The target is a DUF922 domain-containing protein from Sphingomonadales.

Target sequence: MSLTLIALAAAAATHSVRIDHGGKPVEATYSARAEFRARTIGAKTPNRTDMQRCQWTATILVDRALSHGPALSRTVSSDKQFSGSEHGACTPGRQSGERNLARHEGEIRDHLIAVAQADRAPLLAELDAVRNLASN

Starting binder: DELRFRAEREAKNIKEYEEASEELLEAVEENDGRWDDYPDYLAVFRFDDDGEGNPFSGTVIFNPAGFKGYSVEQAKRIIRYYLEEQLEELRRRQ

Modelled complex:
């Protein structure tokens, strides 16, 4: 299993395509995962924790898994991000980023489809390159 | 799968990425064509790009059984192709 699916209830998204390479079908499955980072900003005072904010960023990574071949999986996209800010210092287990990501479920699915469409020509070129490298 | 070989690395910069890549290629050389005896190779790379909370990572997972019938030199060429493609992406993002 991909290690970084967001919460099952929040955003589980995959998209599969079948392409033809050299007259043979290849199945590619694109899956999204999020990597969250958070940073506390603002003045730190003993009596005024409300002066701080937790900035978070969720970077959406798209991994492509092939049905066969030497390279089973690779990350093919990491350029989509969501971000937000919450009152107070960052604490472990914050749910704000996950809730905001659930609100973006449709956008994440559209991104997967777009990544898969844009990846078609590069994937075919990649498979050609690998075949040529194996021939010599 | 805990029994699978994994070369998990967090490369914090391009130098660490190149070092981890060399380690993987050396492990492939030591495999000496015994693809069925080894589990999957996993190369996991992540840049911490400046502490802004914007992770920059990528993975490549190689299946040793997928190299069945290939020489070590052929496998190394294929693996190097993928590692160099990822390196170019990392350089472009810096």
């Amino acid at each position: 299993m991909s290690l970084t699916l967001i919460a099952l209830a929040a955003a589980a998204a995959t998209h599969s395509v079948r392409i033809d390479h050299g007259g043979k079908p290849v199945e590619a499955t694109y899956s999204a995962r999020a990597e969250f980072r958070a940073r506390t900003i603002g003045a730190k005072t003993p009596n005024r924790t409300d002066m701080q904010r937790c900035q978070w960023t969720a970077t959406i990574l798209v991994d492509r898994a092939l049905s066969h071949g030497p390279a089973l999986s690779r990350t093919v996209s990491s350029d989509k991000q969501f971000s937000g800010s919450e009152h107070g210092a960052c604490t472990p287990g914050r749910q704000s980023g996950e809730r905001n990501l659930a609100r973006h479920e449709g956008e994440i699915r559209d991104h997967l489809i777009a990544v898969a469409q844009a990846d078609r020509a590069p994937l075919l070129a990649e498979l050609d390159a690998v075949r040529n490298l194996a021939s010599n | 799968d805990e029994l699978r070989f994994r070369a998990e690395r967090e490369a914090k910069n391009i130098k660490e990425y190149e070092e981890a890549s060399e380690e993987l290629l050396e492990a492939v050389e030591e495999n000496d064509g015994r693809w069925d005896d080894y589990p999957d190779y996993l190369a996991v790379f992540r840049f911490d790009d400046d502490g802004e909370g914007n992770p920059f990572s990528g993975t490549v997972i190689f299946n040793p059984a997928g190299f069945k019938g290939y020489s070590v030199e052929q496998a190394k060429r294929i693996i190097r192709y993928y590692l160099e493609e990822q390196l170019e992406e990392l350089r472009r993002r810096q």

None of these binders has been made or tested; their structures and binding effects are all predictions.

The first design combines D40E, P55L, I61A and Y82R, and it scores below the starting binder, which remains the incumbent. Tyr82, on the binder's second helix, rests against the target's Ala71, Arg74, Glu126 and Val130. Arginine there makes a salt bridge to Glu126, but leaves Ala71 and Val130 and brings positive charge near the target's Arg64 and Arg74, plausibly a poor trade. Ala61 loses a backbone hydrogen bond to target Leu72, Leu55 adds contact with target Glu35, and Glu40 has no lasting partner.

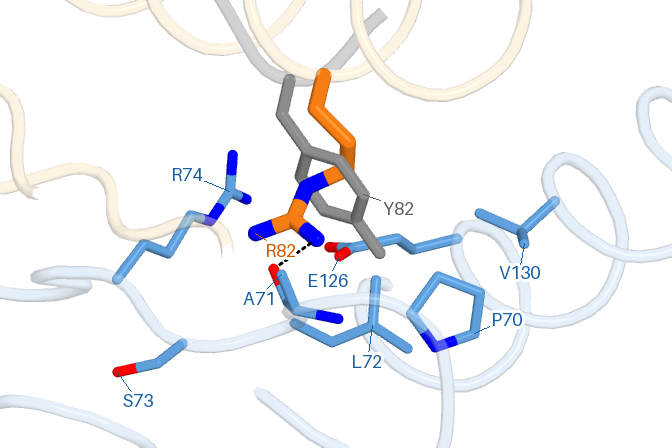
Y82R, with the old side chain in gray, the new one in orange and target residues, including Ala71, Arg74, Glu126 and Val130, in blue. Throughout, dashed lines are the polar contacts of just the one model drawn; a bond that most other predictions lack is treated as absent in the text.

Together, R46E, P55R, Y81Q and R93E are expected to reduce affinity sharply. The calculation cannot place this binder reliably, so any explanation rests on the old contacts. Binder Tyr81 covers a nonpolar patch of target helix formed by Ala129, Val130 and Leu133, which glutamine may suit poorly. Charge could also matter: Arg55 replaces a proline lying against target Arg37, and Glu46 replaces an arginine near target Glu35.

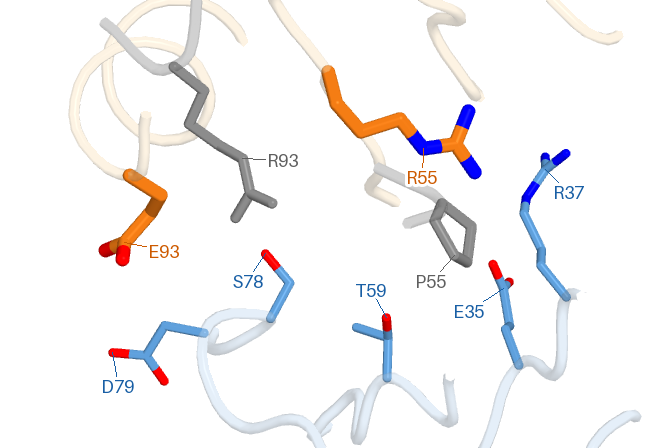
P55R and R93E laid onto the incumbent's pose, with target Glu35, Arg37, Ser78 and Asp79.

A design with R46M, F62I and Q86M is disfavored by the calculation. All three original residues only graze the target. Afterward, Ile62 sits against target Leu72 and Met86 against target Thr75, while Met46 gives up a faint contact with target Glu35. These contacts do not explain the decline.

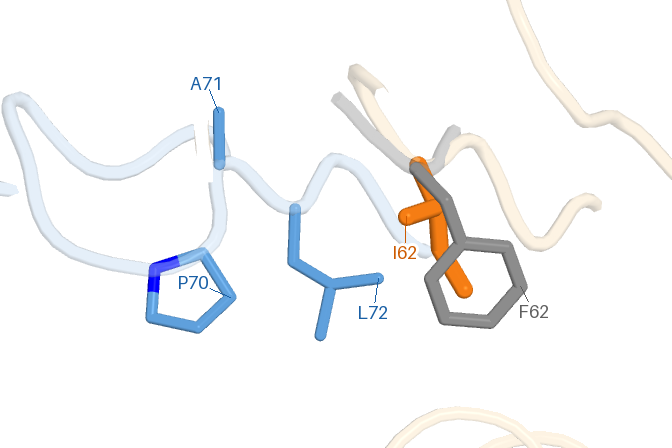
F62I beside target Pro70, Ala71 and Leu72.

The combination of R46M, I61E, Y81H and Y82H scores far below the incumbent, and no dependable bound structure emerges. The binder's two tyrosines normally meet the target helix around Val130, and smaller, more polar histidines may cover it less well. Glu61 also puts a charge where the binder's second strand pairs with target Leu72 and Ser73. The blame cannot be assigned to one substitution.

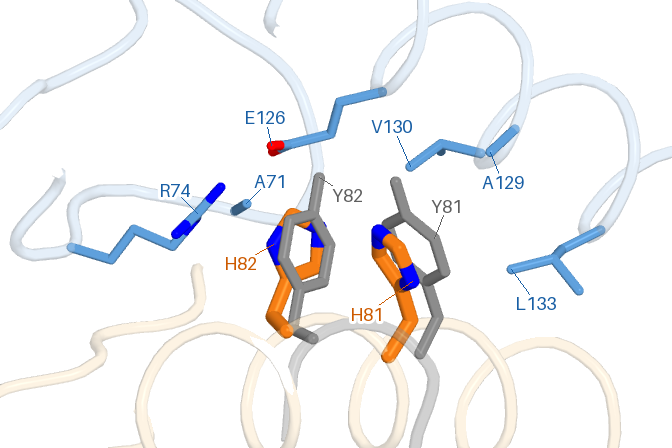
Y81H and Y82H with target Ala71, Arg74, Glu126, Ala129, Val130 and Leu133.

On its own, T59I leaves predicted affinity about the same. Thr59, on the binder's second strand, hydrogen-bonds to target Thr75 through both backbone and side chain. Isoleucine lacks the hydroxyl, but keeps the backbone bonding and leans on target Arg33. Either the hydroxyl matters little or the new contact offsets its loss. The incumbent keeps threonine.

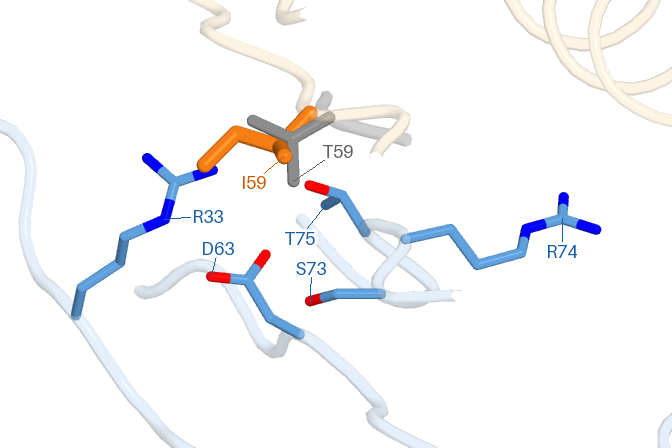
T59I among target Arg33, Asp63, Ser73, Arg74 and Thr75.

With R77K, Y81F and Y82F, the design scores roughly level with the incumbent and is not adopted. Both phenylalanines retain the tyrosines' packing, although position 82 loses its hydrogen bond to target Glu126. Lys77 gives up arginine's bonds to the backbone of target Leu133 and Asn136. The rings appear to matter more than their hydroxyls, though gains elsewhere, such as a bond from binder Gln86 to target Arg74, could mask a cost.

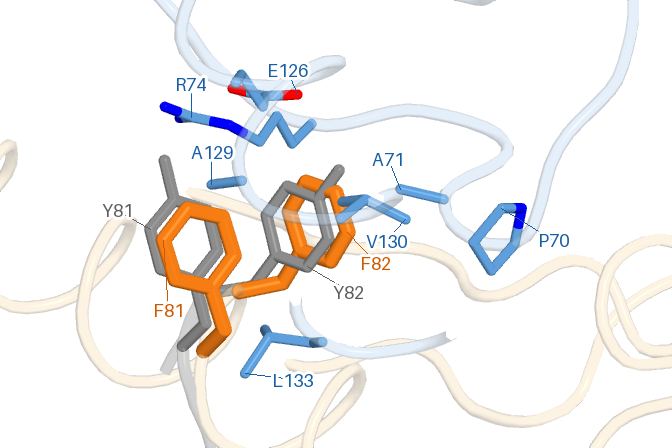
Y81F and Y82F with target residues including Arg74, Glu126, Val130 and Leu133.

The single substitution I61T is expected to make little difference. Threonine, branched near the backbone like isoleucine and well suited to a strand, preserves the main-chain hydrogen bonds with target Leu72 and Ser73. It loses the packing against Ser73, apparently at little cost. The incumbent stands.

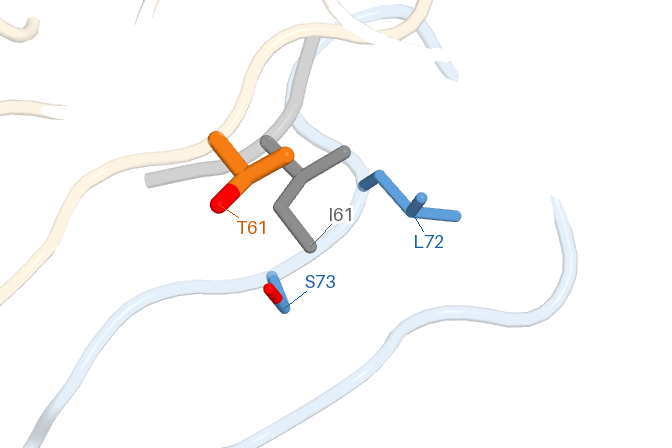
I61T next to target Leu72 and Ser73.

Making P55R, I61L, I78L and R93E at once is expected to hurt binding. Arg55 loses proline's contact with target Arg37, perhaps through charge repulsion. Leu61 no longer bonds to the backbone of target Leu72, and Glu93 drops the hydrogen bond to target Ser78. Leu78 stays on the target's Val130 while exchanging Pro70 for Leu133. Several small losses may be adding up.

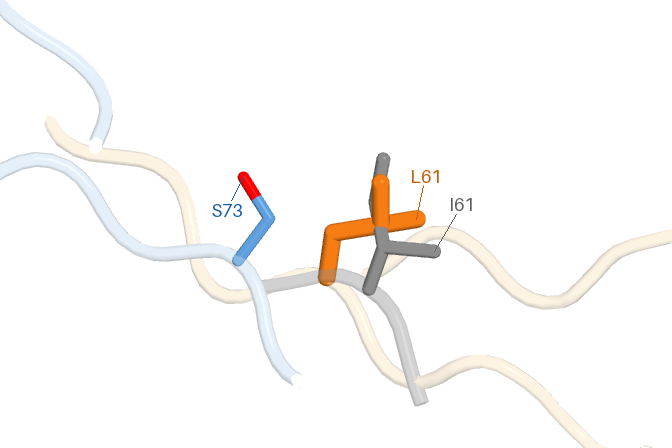
I61L beside target Ser73.

The calculation is about neutral on S57T, R77N and Y81F, so none is carried forward. Thr57 has a hydroxyl, as serine does, and keeps the hydrogen bond to target Glu35. Phe81 still covers the target's Ala129, Val130 and Leu133. The short Asn77 makes no bonds to the backbone of target Leu133 or Asn136, again suggesting that those bonds are dispensable.

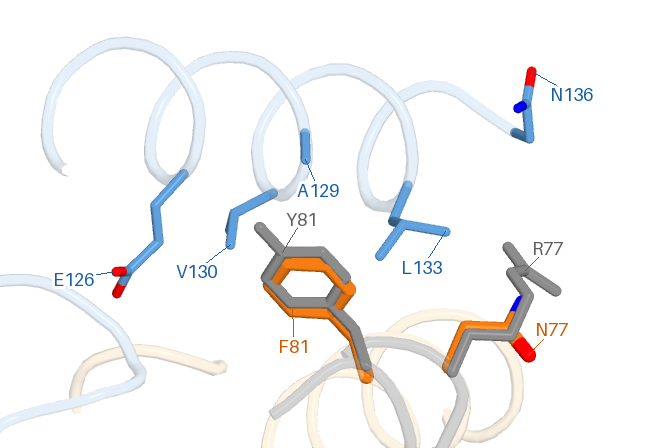
Y81F and R77N with target Glu126, Ala129, Val130, Leu133 and Asn136.

N63R, made alone, is expected to enhance affinity, and this design becomes the incumbent. Asn63, in the loop after the binder's second strand, has a backbone hydrogen bond with target Pro70 and touches target Leu72. Arginine keeps both, lies against the target's His68, and hydrogen-bonds to the backbone of its Leu66, His68 and Gly69. A long side chain tipped with hydrogen-bond donors is a good match for a loop's exposed carbonyls, which probably explains the gain.

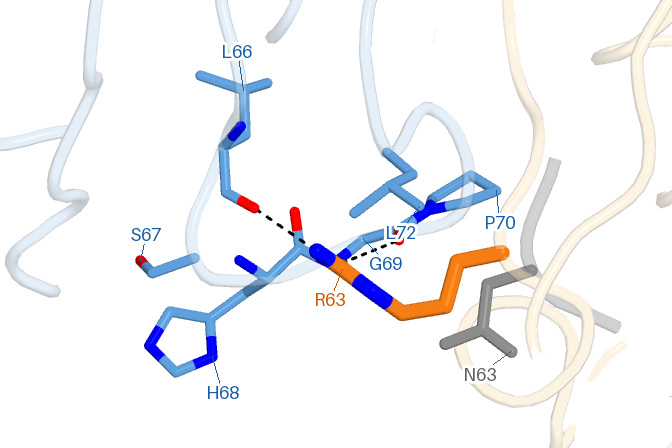
N63R with the target loop residues Leu66 through Pro70, and Leu72.

Built on that new incumbent, a design with V60H, R63L and R93Q scores below it. Leucine's side chain cannot donate hydrogen bonds, and position 63 loses its hold on the target loop entirely, the likeliest cause. Gln93 also loses the bond to target Ser78, while His60, like the valine before it, only brushes the target.

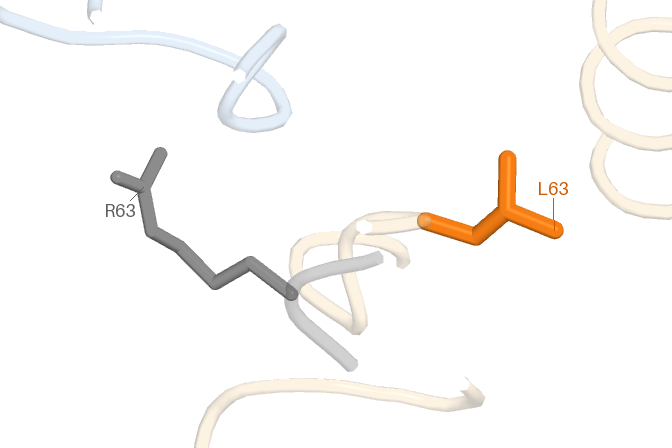
R63L, with the old binder laid onto the new pose and no target residue close enough to draw.

T59N, I61L, R63M and Y81L are jointly expected to reduce affinity. The binder shifts, and Met63 retains only slight contact with target Leu72 in place of arginine's network. Leu81 reaches just Leu133 of the target patch that tyrosine spans. Along the binder strand, Asn59 loses the side-chain bond to target Thr75, and Leu61 the backbone bond to target Leu72. Methionine's showing suggests that length alone is not enough at position 63.

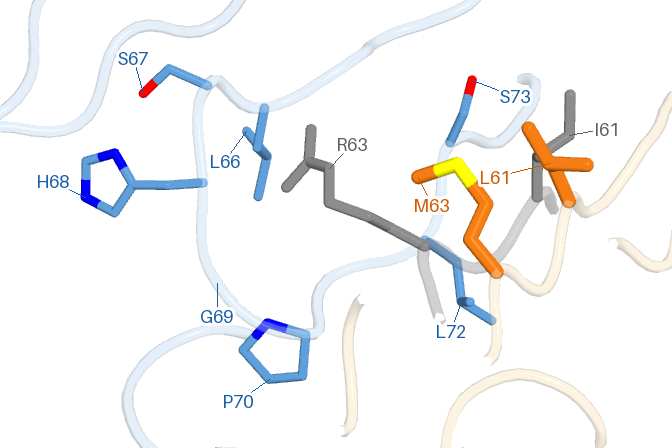
R63M and I61L with target Leu66 through Pro70, Leu72 and Ser73.

The set G58A, I61T and E85K is favored by the calculation, and all three join Arg63 in the incumbent. Thr61 keeps the backbone pairing with target Leu72 and Ser73. Ala58 only skims target Thr75, though replacing a flexible glycine may steady the strand. Lys85 settles against target Arg74 despite their like charges, and binder Ser57 gains a backbone hydrogen bond to target Glu35. Since I61T alone is neutral in the starting binder, the other substitutions or the combination may be responsible, but the contacts give no clear answer.

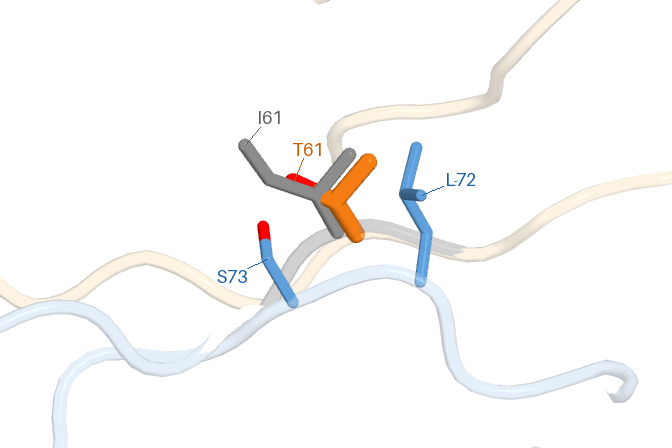
I61T alongside target Leu72 and Ser73.

Tried in this new background, T59I scores about even with the incumbent and is left behind. Isoleucine holds the backbone-to-backbone link with target Thr75 while shedding the other hydrogen bonds to that residue. Strand pairing again seems to be what counts here.

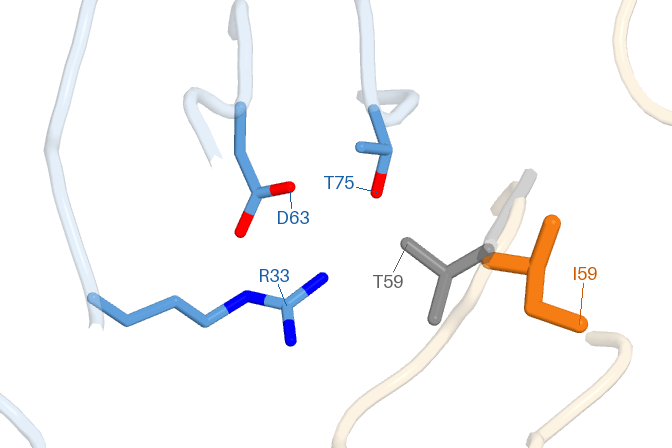
T59I with target Arg33, Asp63 and Thr75.

A design carrying N54R, T61Q, R63N and Y82F is disfavored by the calculation. Returning to Asn63 removes the bonds to target Leu66, His68 and Gly69, undoing a substitution predicted to help on its own, so it is the leading suspect. Phe82 also loses contact with target Arg74 and the hydrogen bond to target Glu126. Gln61 keeps threonine's contacts, and position 54 stays at the fringe of target Arg37.

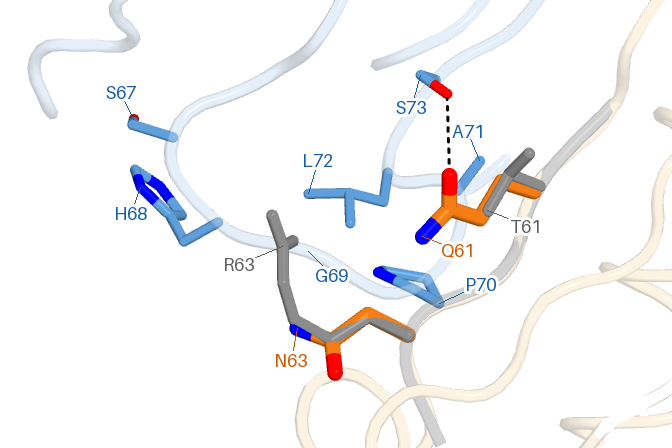
R63N and T61Q with target Ser67 through Ser73.

Combining E18K, G66Q, Y82L and R93Q is expected to enhance affinity greatly, and all four are kept. Where binder Gly66 hardly meets the target loop, glutamine hydrogen-bonds to the backbone of target Leu66 and lies against Gly69. Gln93 keeps arginine's bonds to target Ser78, adds one to the backbone of target Val76, and contacts the neighboring Ser77 and Asp79. Leu82 fits against the target's Ala71, Leu72 and Glu126, while Lys18, on the first helix, makes no consistent contact.

The whole binder also shifts. Its Arg46 gains a salt bridge to target Glu35, and its Thr61 loses the backbone bond to target Leu72. The new glutamine contacts and the altered fit plausibly work together, but no substitution can be credited separately.

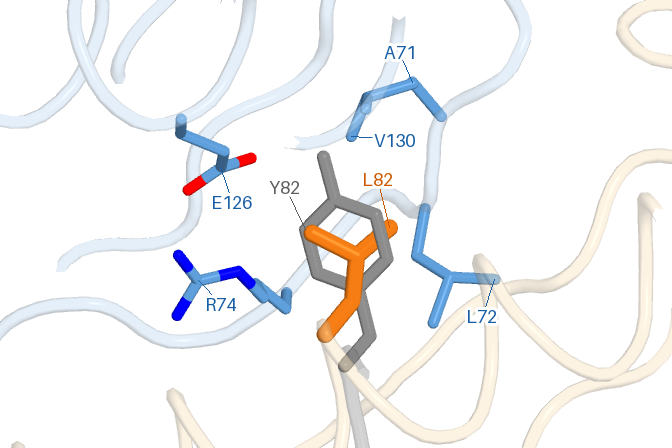
Y82L among target Ala71, Leu72, Arg74, Glu126 and Val130.

That design is the best overall and scores far above the start in predicted binding. It carries E18K, G58A, I61T, N63R, G66Q, Y82L, E85K and R93Q.

Final binder: DELRFRAEREAKNIKEYKEASEELLEAVEENDGRWDDYPDYLAVFRFDDDGEGNPFSATVTFRPAQFKGYSVEQAKRIIRYLLEKQLEELRRQQ

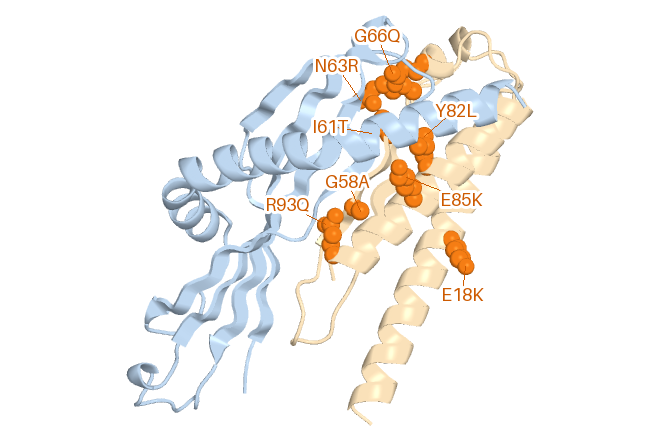
The final complex, with the target in pale blue, the binder in pale orange and the side chains that differ from the start as orange spheres.

Against this target, the predictions favor a binder strand that pairs backbone to backbone with target Ser73 and Thr75, here through positions 61 and 59. Threonine or isoleucine serves at either position. Designs with alanine, leucine, glutamate or glutamine at 61 score lower, though always alongside other substitutions.

They also favor nonpolar cover for the target's Pro70 to Leu72 and its helix around Val130 and Leu133, supplied by binder residues including Phe67, Tyr70, Ile78, Tyr81 and Leu82. Position 81 appears to prefer tyrosine or phenylalanine. Position 82 accepts those or leucine, while arginine and histidine there appear only in disfavored designs.

Around that core, the favored designs have long polar side chains that can reach the target's backbone. Arginine at binder position 63 is the only gain isolated by a single substitution, although in the final pose it bonds to target Ser73 in place of its earlier loop partners. Binder Gln66 and Gln93 make such backbone bonds in the final complex, but Gln93 depends on context, since it finds no partner in an earlier design.

Charged partners complete the modelled interface: binder Arg46 with target Glu35, binder Lys85 with target Glu126, and binder Glu89 with target Arg74. With the caution due to grouped substitutions, the predictions argue against arginine at binder position 55 beside target Arg37, glutamate at 46 or 93, a nonpolar residue at 63, and a smaller side chain in place of the six-membered ring at 81.